Biochemist: Which surface does this minibinder cover? The target is a gammaproteobacterial histidine kinase, possibly just one domain of it.

Target: MRGAMATPTRTLLLVDCDPHTEATLCKSLHRLGIATATLQRDQGDTSLDVIALIVELDQFESPDLLARARVSGLPIIALSHHETLSQIQCAMRMGATAMLNKPITQSSVYTTLMMAQGLRNRLTVLENTNEDLSTKLQARHLIAKAVARLMIDCTIDEHEAFERIRTLSMKLNQSIESICQDIECHTQLMRRRS

Starting binder: MKDLSPSDFKLLFKLRRALRGAFLLYLLQNGDPFDPDDLEDIFEDFFKSNGLDDKAREIMGDEFADEFFKELRENYFDEMDRYFRRRR

The two are predicted to dock like this:
Amino acid sequence: MRGAMATPTRTLLLVDCDPHTEATLCKSLHRLGIATATLQRDQGDTSLDVIALIVELDQFESPDLLARARVSGLPIIALSHHETLSQIQCAMRMGATAMLNKPITQSSVYTTLMMAQGLRNRLTVLENTNEDLSTKLQARHLIAKAVARLMIDCTIDEHEAFERIRTLSMKLNQSIESICQDIECHTQLMRRRS
Amino acid sequence: MKDLSPSDFKLLFKLRRALRGAFLLYLLQNGDPFDPDDLEDIFEDFFKSNGLDDKAREIMGDEFADEFFKELRENYFDEMDRYFRRRR
Repeated sequence: MRGAMATPTRTLLLVDCDPHTEATLCKSLHRLGIATATLQRDQGDTSLDVIALIVELDQFESPDLLARARVSGLPIIALSHHETLSQIQCAMRMGATAMLNKPITQSSVYTTLMMAQGLRNRLTVLENTNEDLSTKLQARHLIAKAVARLMIDCTIDEHEAFERIRTLSMKLNQSIESICQDIECHTQLMRRRS
Repeated sequence: MKDLSPSDFKLLFKLRRALRGAFLLYLLQNGDPFDPDDLEDIFEDFFKSNGLDDKAREIMGDEFADEFFKELRENYFDEMDRYFRRRR
């Protein structure tokens, strides 16, 4: 017997919500096929194996959980009574990608969740791309320094200098970046005075 | 200097990386292909001719540098031998 048992269970974490809000959200989310878990005031060691958090702004007392969720890249939805500029700014500082206003409706829950997940996914892609590009830029600086040194020390052009580094990298099974970093470490040591 | 401070340990780590960097630069500056089987002999020629030991003695003193070079040489050859012999 197969089928529905292969479908992953989705759980949403309700953080610092009052009991009426919890009941309303649970009902709406269960109709969407989403299970719920609750947490109040950082009490308990709750798993972050969830698809998103809904955080009550006015009653928020779970900074440790929030910090963990932000490191994990989870979508955070801020829940507020009124959508004031002050509330929006608070949600943004919290790392929320969406807001949900009371009173809560079925369609507002669904729409807000979809937007929050979509925006968090795009942010994660951009964050990873930025980190990758930053790492590549740093490596290019190290390589440029090593090439320039060989050009000067050996009176050779850029192409030959780089080819020597590339060939050494292949022979030693050591990345070009690592070779150039070791050379930079040597260079810095030789510049120091006692 | 029997007991190493945290700054002494940091200096020894930098010297190990610097020795590796200096050897890599030595290989690159000579330009010609080398046989990996000759690396130990090439390293010994490089070490004696480079003056890297003089720089280390300037930084840490003669007695400590002698102990450092003994350990570094032993570890460096063990590491390089595993690295290159495995590629065969």

Structural biologist: It covers a mostly helical face, where hydrophobic residues such as Leu168, Ile179 and Leu189 lie among charged ones such as Asp153 and Asp182. Here, residue numbers above 88 belong to the target and the rest to the binder. All structures and binding outcomes are computed predictions, not measurements.

Biochemist: What does p.Arg20Lys + p.Leu25Tyr do in the binder's first helix?

Structural biologist: It is predicted to be neutral, so the starting design stays. Lysine preserves the salt bridge to Asp182. Tyrosine retains leucine's contacts with Arg149 and Ile183 and adds hydrogen bonds to the Arg149 backbone and Asp153, but binder Gln29 loses its own bond to Asp153, perhaps cancelling the gain.

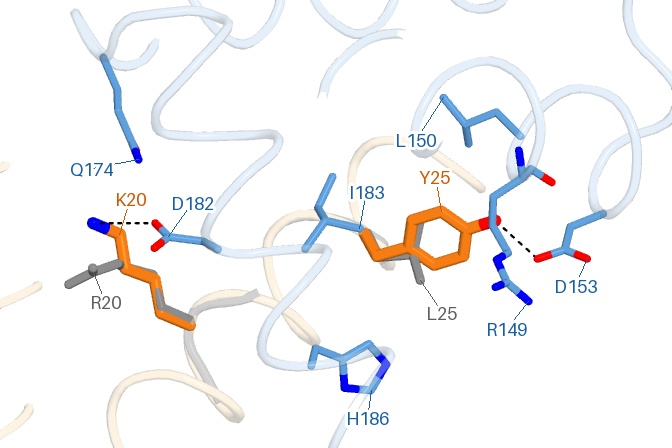
The changes p.Arg20Lys + p.Leu25Tyr near Arg149, Asp153 and Asp182, with old side chains gray, new ones orange and target residues blue. Throughout, dashed lines are the polar contacts of just the one model drawn; the text goes by what most predictions agree on, which may be fewer bonds.

Biochemist: And p.Leu24Tyr + p.Asn30Gln?

Structural biologist: The pair scores level with the start and is set aside. Tyr24 covers Leu168, Ile179 and Asp182 as leucine does and also reaches Leu172, while position 30 gives up a marginal contact with Arg164.

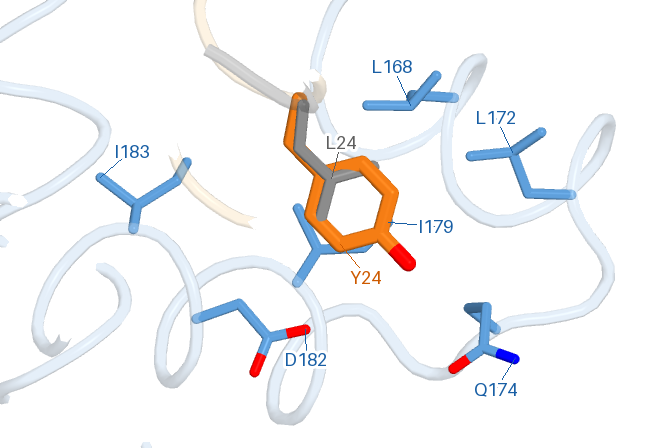
The change p.Leu24Tyr beside target Leu168, Leu172 and Ile179.

Biochemist: How about p.Ala18Pro + p.Leu25Ala?

Structural biologist: That design is predicted to bind worse. Ala18 originally rests against Cys185, His186 and Leu189, but the variant cannot be placed reliably. Proline may distort the helix, and alanine may strip away the packing of Leu25.

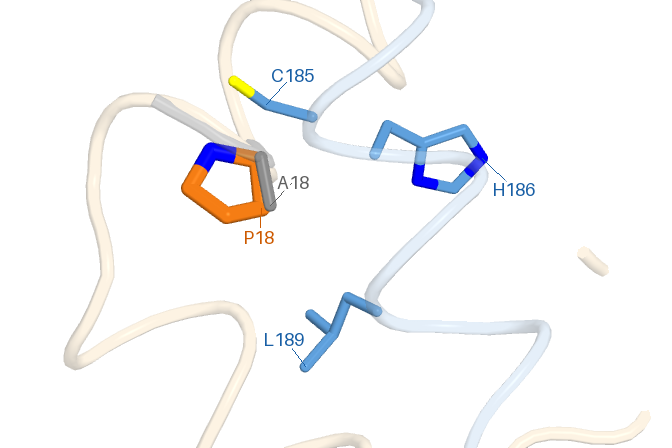
The change p.Ala18Pro with target Cys185, His186 and Leu189.

Biochemist: What happens with p.Leu25Ile + p.Phe34His?

Structural biologist: The calculation strongly disfavors it. No trustworthy complex emerges, so I can only infer why. Isoleucine branches near the backbone and may fit the helix poorly, while histidine makes the loop contact with Leu168 and Lys171 more polar.

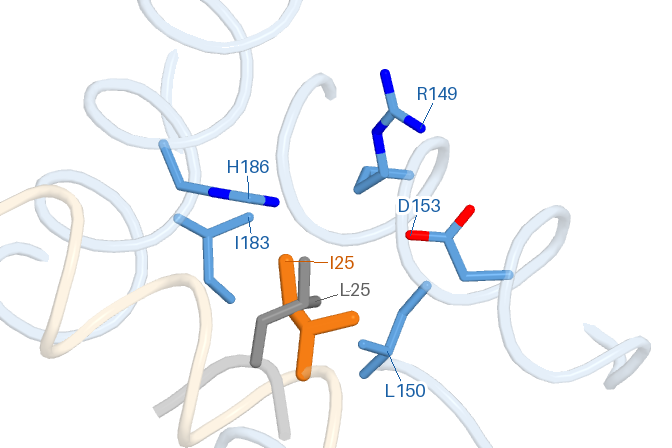
The change p.Leu25Ile near target Arg149 and Ile183.

Biochemist: And p.Gln29Arg?

Structural biologist: It is predicted to bind better and becomes the best design so far. Near the end of the first helix, a hydrogen bond to Asp153 becomes a salt bridge, and contact with Cys154 persists, although the positive Arg149 is close. Elsewhere, binder Phe46 and Leu52 gain contacts as Phe34 loses its own, so the charge need not be the cause.

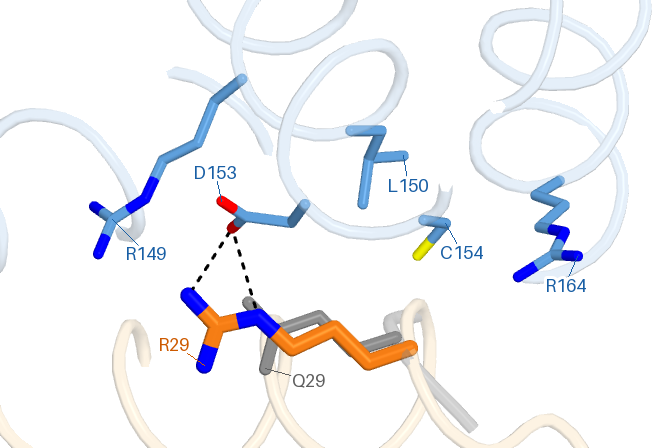
The change p.Gln29Arg beside target Arg149, Asp153 and Cys154.

Biochemist: With Arg29 carried forward, what does p.Gly21Ala + p.Leu52Glu give?

Structural biologist: It scores far below the best design so far. Its placement is uncertain. Gly21 grazes Asp182, Ile183 and His186, possibly leaving no room for a methyl group, while glutamate puts a charge where the third helix meets hydrophobic Leu189. Either could be responsible.

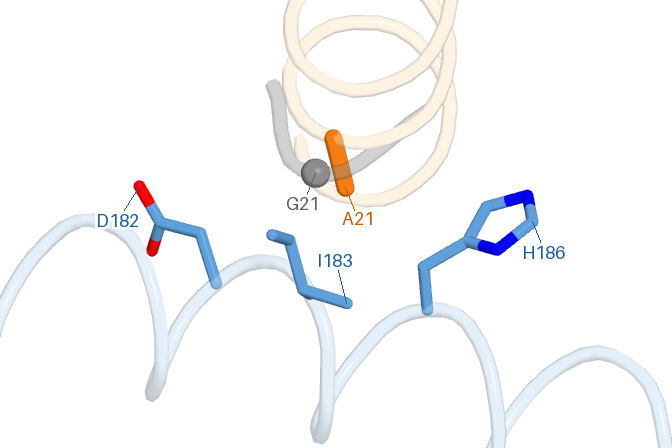
The change p.Gly21Ala facing target Asp182, Ile183 and His186.

Biochemist: What about p.Arg29Glu + p.Asp53Asn?

Structural biologist: Predicted binding is about the same, and Arg29 stays. Glu29 still touches Cys154 but faces Asp153 with a like charge, suggesting that the salt bridge is dispensable. Neither residue at position 53 engages the target consistently.

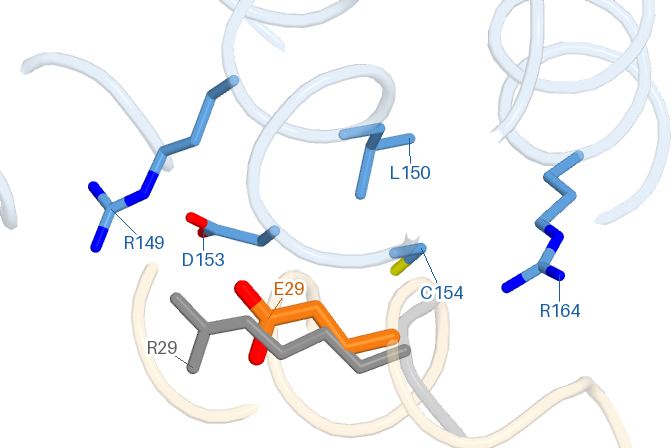
The change p.Arg29Glu near target Asp153 and Cys154.

Biochemist: How does p.Asn50Ile fare?

Structural biologist: It is predicted to be deleterious. The loop asparagine lies against Met190, whereas isoleucine finds no lasting partner. The binder shifts, restoring Phe34 contacts but losing some made by Arg17, Phe46 and Leu52.

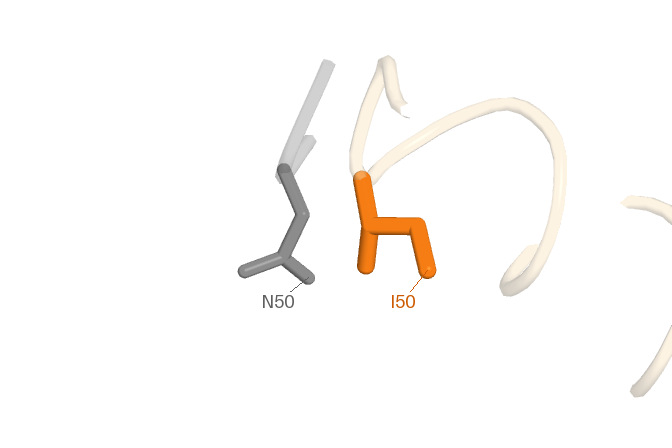
The change p.Asn50Ile, with the old binder superimposed on the new pose.

Biochemist: And p.Lys14Glu + p.Arg20Glu?

Structural biologist: This step is predicted to bind far worse. Lys14 has no stable contact beforehand, but Arg20 bonds to Gln174 and pairs with Asp182. The variant has no dependable binding geometry, though repulsion from Asp182 is a plausible cause.

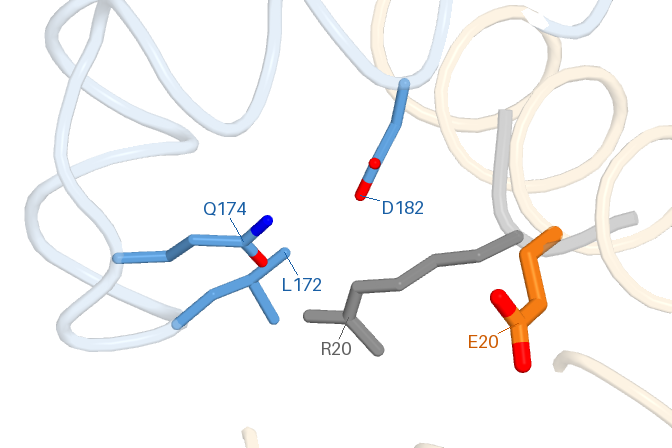
The change p.Arg20Glu beside target Gln174 and Asp182.

Biochemist: What comes of p.Leu24Gln + p.Leu28Met?

Structural biologist: It is heavily disfavored by the calculation. Yet Met28 keeps leucine's partners, and Gln24 adds hydrogen bonds to Gln174 and Asp182. Burying an amide against Leu168 and Ile179 may cost more than those bonds repay, although methionine could contribute. Binder Arg29, Phe46 and Leu52 also lose packing.

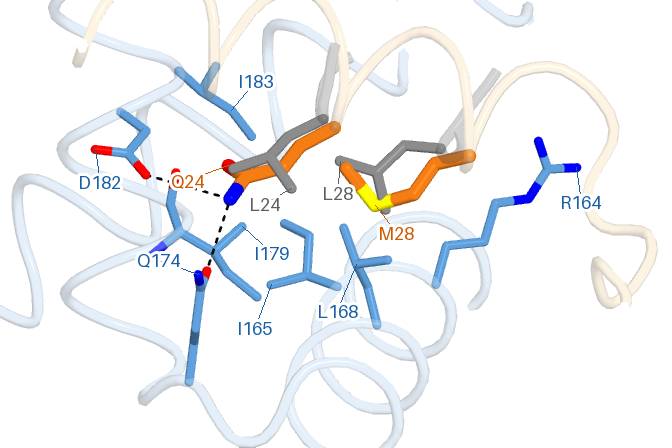
The changes p.Leu24Gln + p.Leu28Met among target Ile165, Leu168, Gln174 and Ile179.

Biochemist: And p.Leu24Tyr alone?

Structural biologist: It is predicted to be neutral, so leucine remains. The ring extends the existing contacts to Leu172 and Ile183, so this patch seems to accept extra bulk without rewarding it.

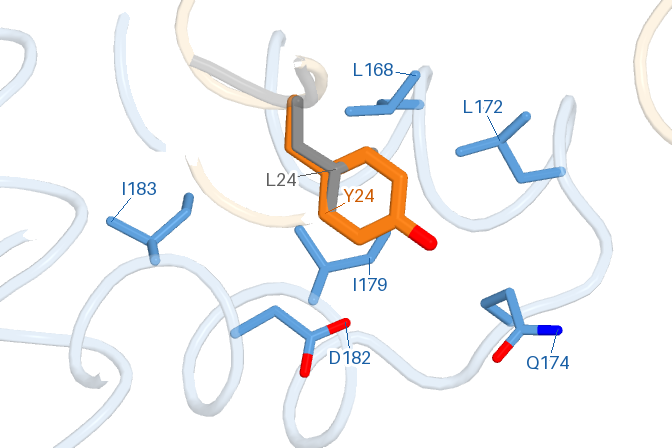
The change p.Leu24Tyr with target Leu168, Leu172 and Ile183.

Biochemist: What does p.Leu28Ala + p.Arg29Asn do?

Structural biologist: It scores below the best design so far. Ala28 keeps Leu150 and the backbone hydrogen bond to Arg164, but no longer nestles against Arg164, Ile165 and Leu168. Asn29 loses the salt bridge. Since Glu29 is tolerated, I suspect the missing leucine, though this step cannot separate them.

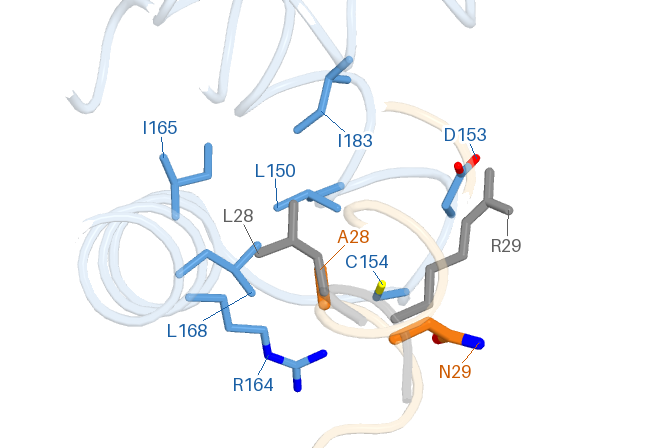
The changes p.Leu28Ala + p.Arg29Asn near target Leu150, Asp153, Ile165 and Leu168.

Biochemist: How about p.Arg29Tyr?

Structural biologist: The calculation has no clear preference, and arginine is retained. Tyrosine replaces the salt bridge with hydrogen bonds to Arg149 and Asp153 and lies against Leu150 and Cys154, apparently an even trade.

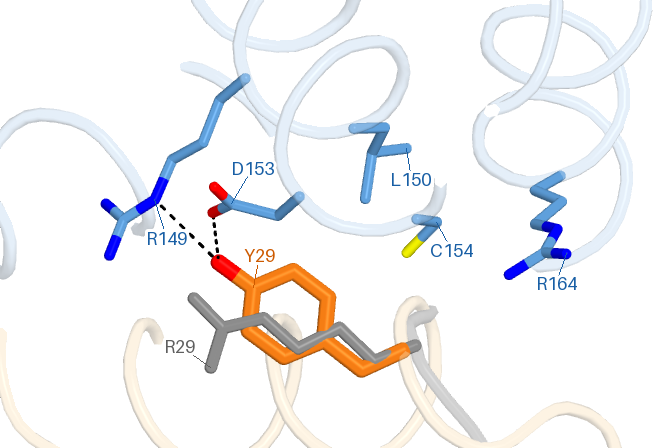
The change p.Arg29Tyr beside target Arg149, Leu150 and Asp153.

Biochemist: And p.Ala18Gly + p.Ser49Asn?

Structural biologist: The pair is predicted to be beneficial, and both are kept. Gly18 only skims the surface that alanine rests on, and loop residue 49 loses faint contacts with Met190 and Arg193. Binder Lys14 now reaches Cys185. Glycine might let the helix settle differently, but the contacts do not clearly explain the gain.

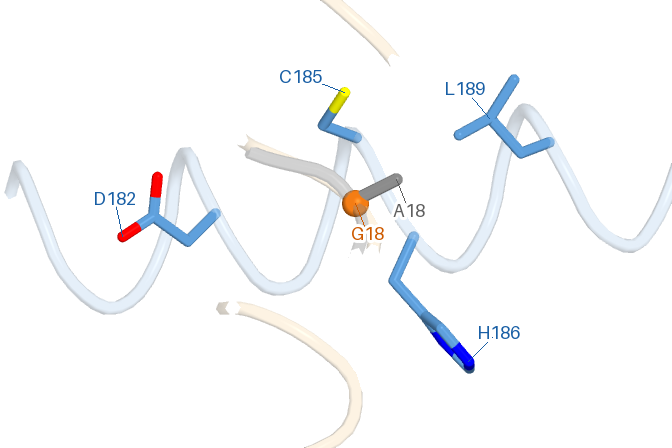
The change p.Ala18Gly facing target Cys185, His186 and Leu189.

Biochemist: What happens with p.Asp45Glu + p.Tyr83Lys?

Structural biologist: It scores above the best design so far and replaces it. In the fourth helix, position 83 trades packing against Leu172 for a backbone hydrogen bond with Lys171. Position 45, in the second helix, has no regular partner either way, but nearby Asn49 takes over Met190 from Asn50, which bonds to the Leu189 backbone. Binder Phe84 also gains Leu168. Neither change can take sole credit.

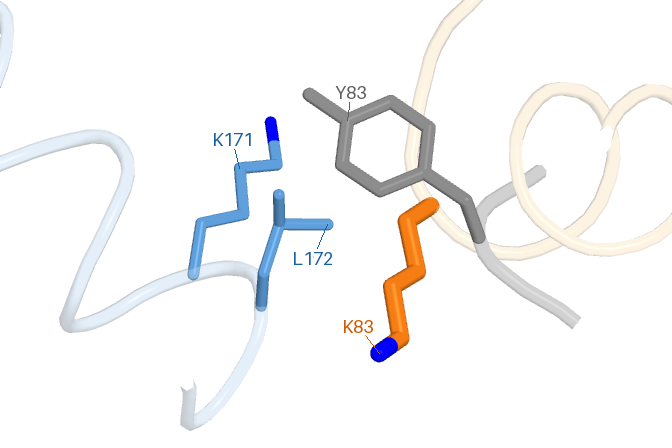
The change p.Tyr83Lys near target Lys171 and Leu172.

Biochemist: What about p.Leu15Phe + p.Arg20His?

Structural biologist: The calculation disfavors it. Phe15 makes fuller contact with Leu189, but His20, while still bonded to Gln174, loses the salt bridge to Asp182. Histidine is mostly uncharged, which may explain the decline. The hydrogen bonds from binder Asn50 and Lys83 also disappear.

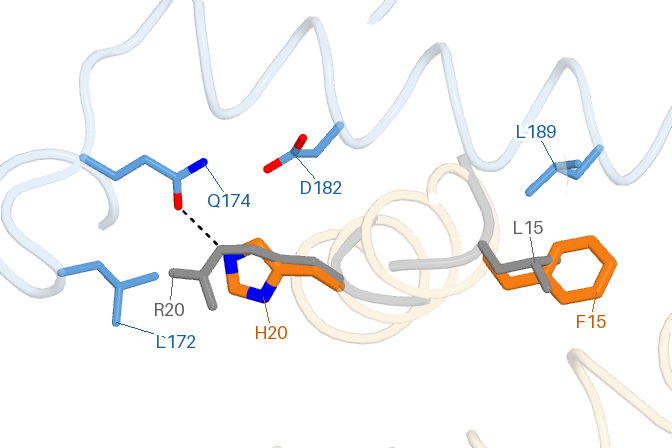
The changes p.Leu15Phe + p.Arg20His with target Gln174, Asp182 and Leu189.

Biochemist: And p.Gly18Leu + p.Lys83Tyr?

Structural biologist: Binding is predicted to be much worse. Leu18 presses against His186, Leu189 and Met190, and the binder moves, breaking the bond between Arg20 and Gln174. Tyr83 touches Asn173 instead of bonding to Lys171. Bulk at position 18 may displace the helix, though the reversion could matter too.

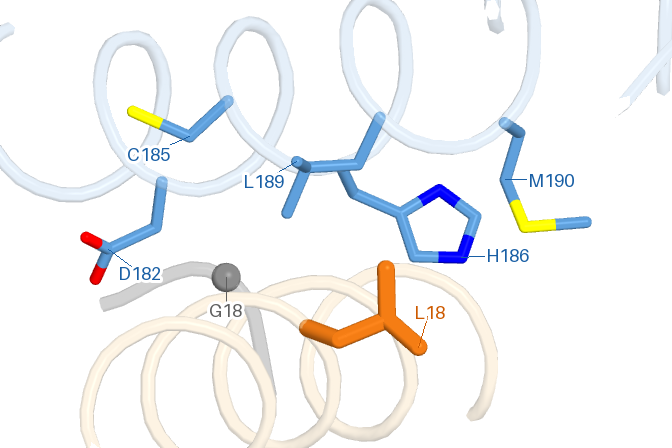
The change p.Gly18Leu beside target His186, Leu189 and Met190.

Biochemist: Which design comes out best overall?

Structural biologist: The one carrying p.Ala18Gly + p.Gln29Arg + p.Asp45Glu + p.Ser49Asn + p.Tyr83Lys, which is predicted to bind far better than the start.

Its sequence: MKDLSPSDFKLLFKLRRGLRGAFLLYLLRNGDPFDPDDLEDIFEEFFKNNGLDDKAREIMGDEFADEFFKELRENYFDEMDRKFRRRR

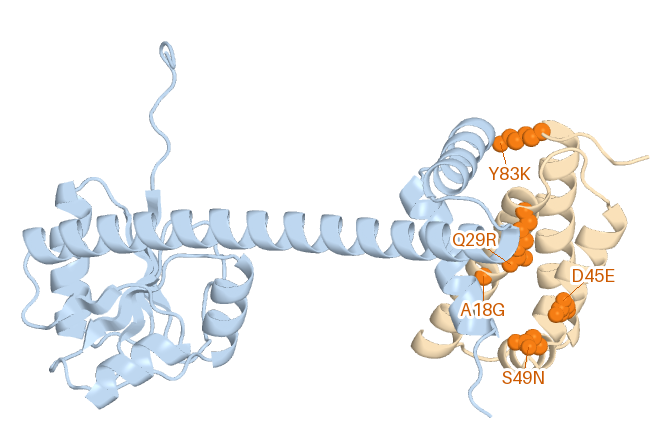
The whole final complex, with the target pale blue, the binder pale orange and side chains that differ from the start as orange spheres.

Biochemist: So what does this target want from a binder?

Structural biologist: The predictions favor a helix with hydrophobic side chains at 24, 25 and 28, covering target Leu150, Ile165, Leu168, Ile179 and Ile183. Leucine serves at all three, and tyrosine is tolerated at 24 and 25. Beside them, Arg17 and either arginine or lysine at 20 pair with target Asp182. Positions 18 and 21 appear best kept tiny. At 29, arginine is favored over glutamine, but tyrosine and glutamate fare similarly, so positive charge seems optional.

Around that helix, Phe46, Asn49 and Asn50 meet the target's Leu189 and Met190 patch, while Asp32, Lys83 and Phe84 gather at its Lys171.

The predictions argue against isoleucine at 50. They also caution against proline or bulk at 18, losing the charge at 20, trimming the core leucines and making hydrophobic contacts polar, though those lessons rest on paired changes. Added contacts alone do not ensure better predicted binding.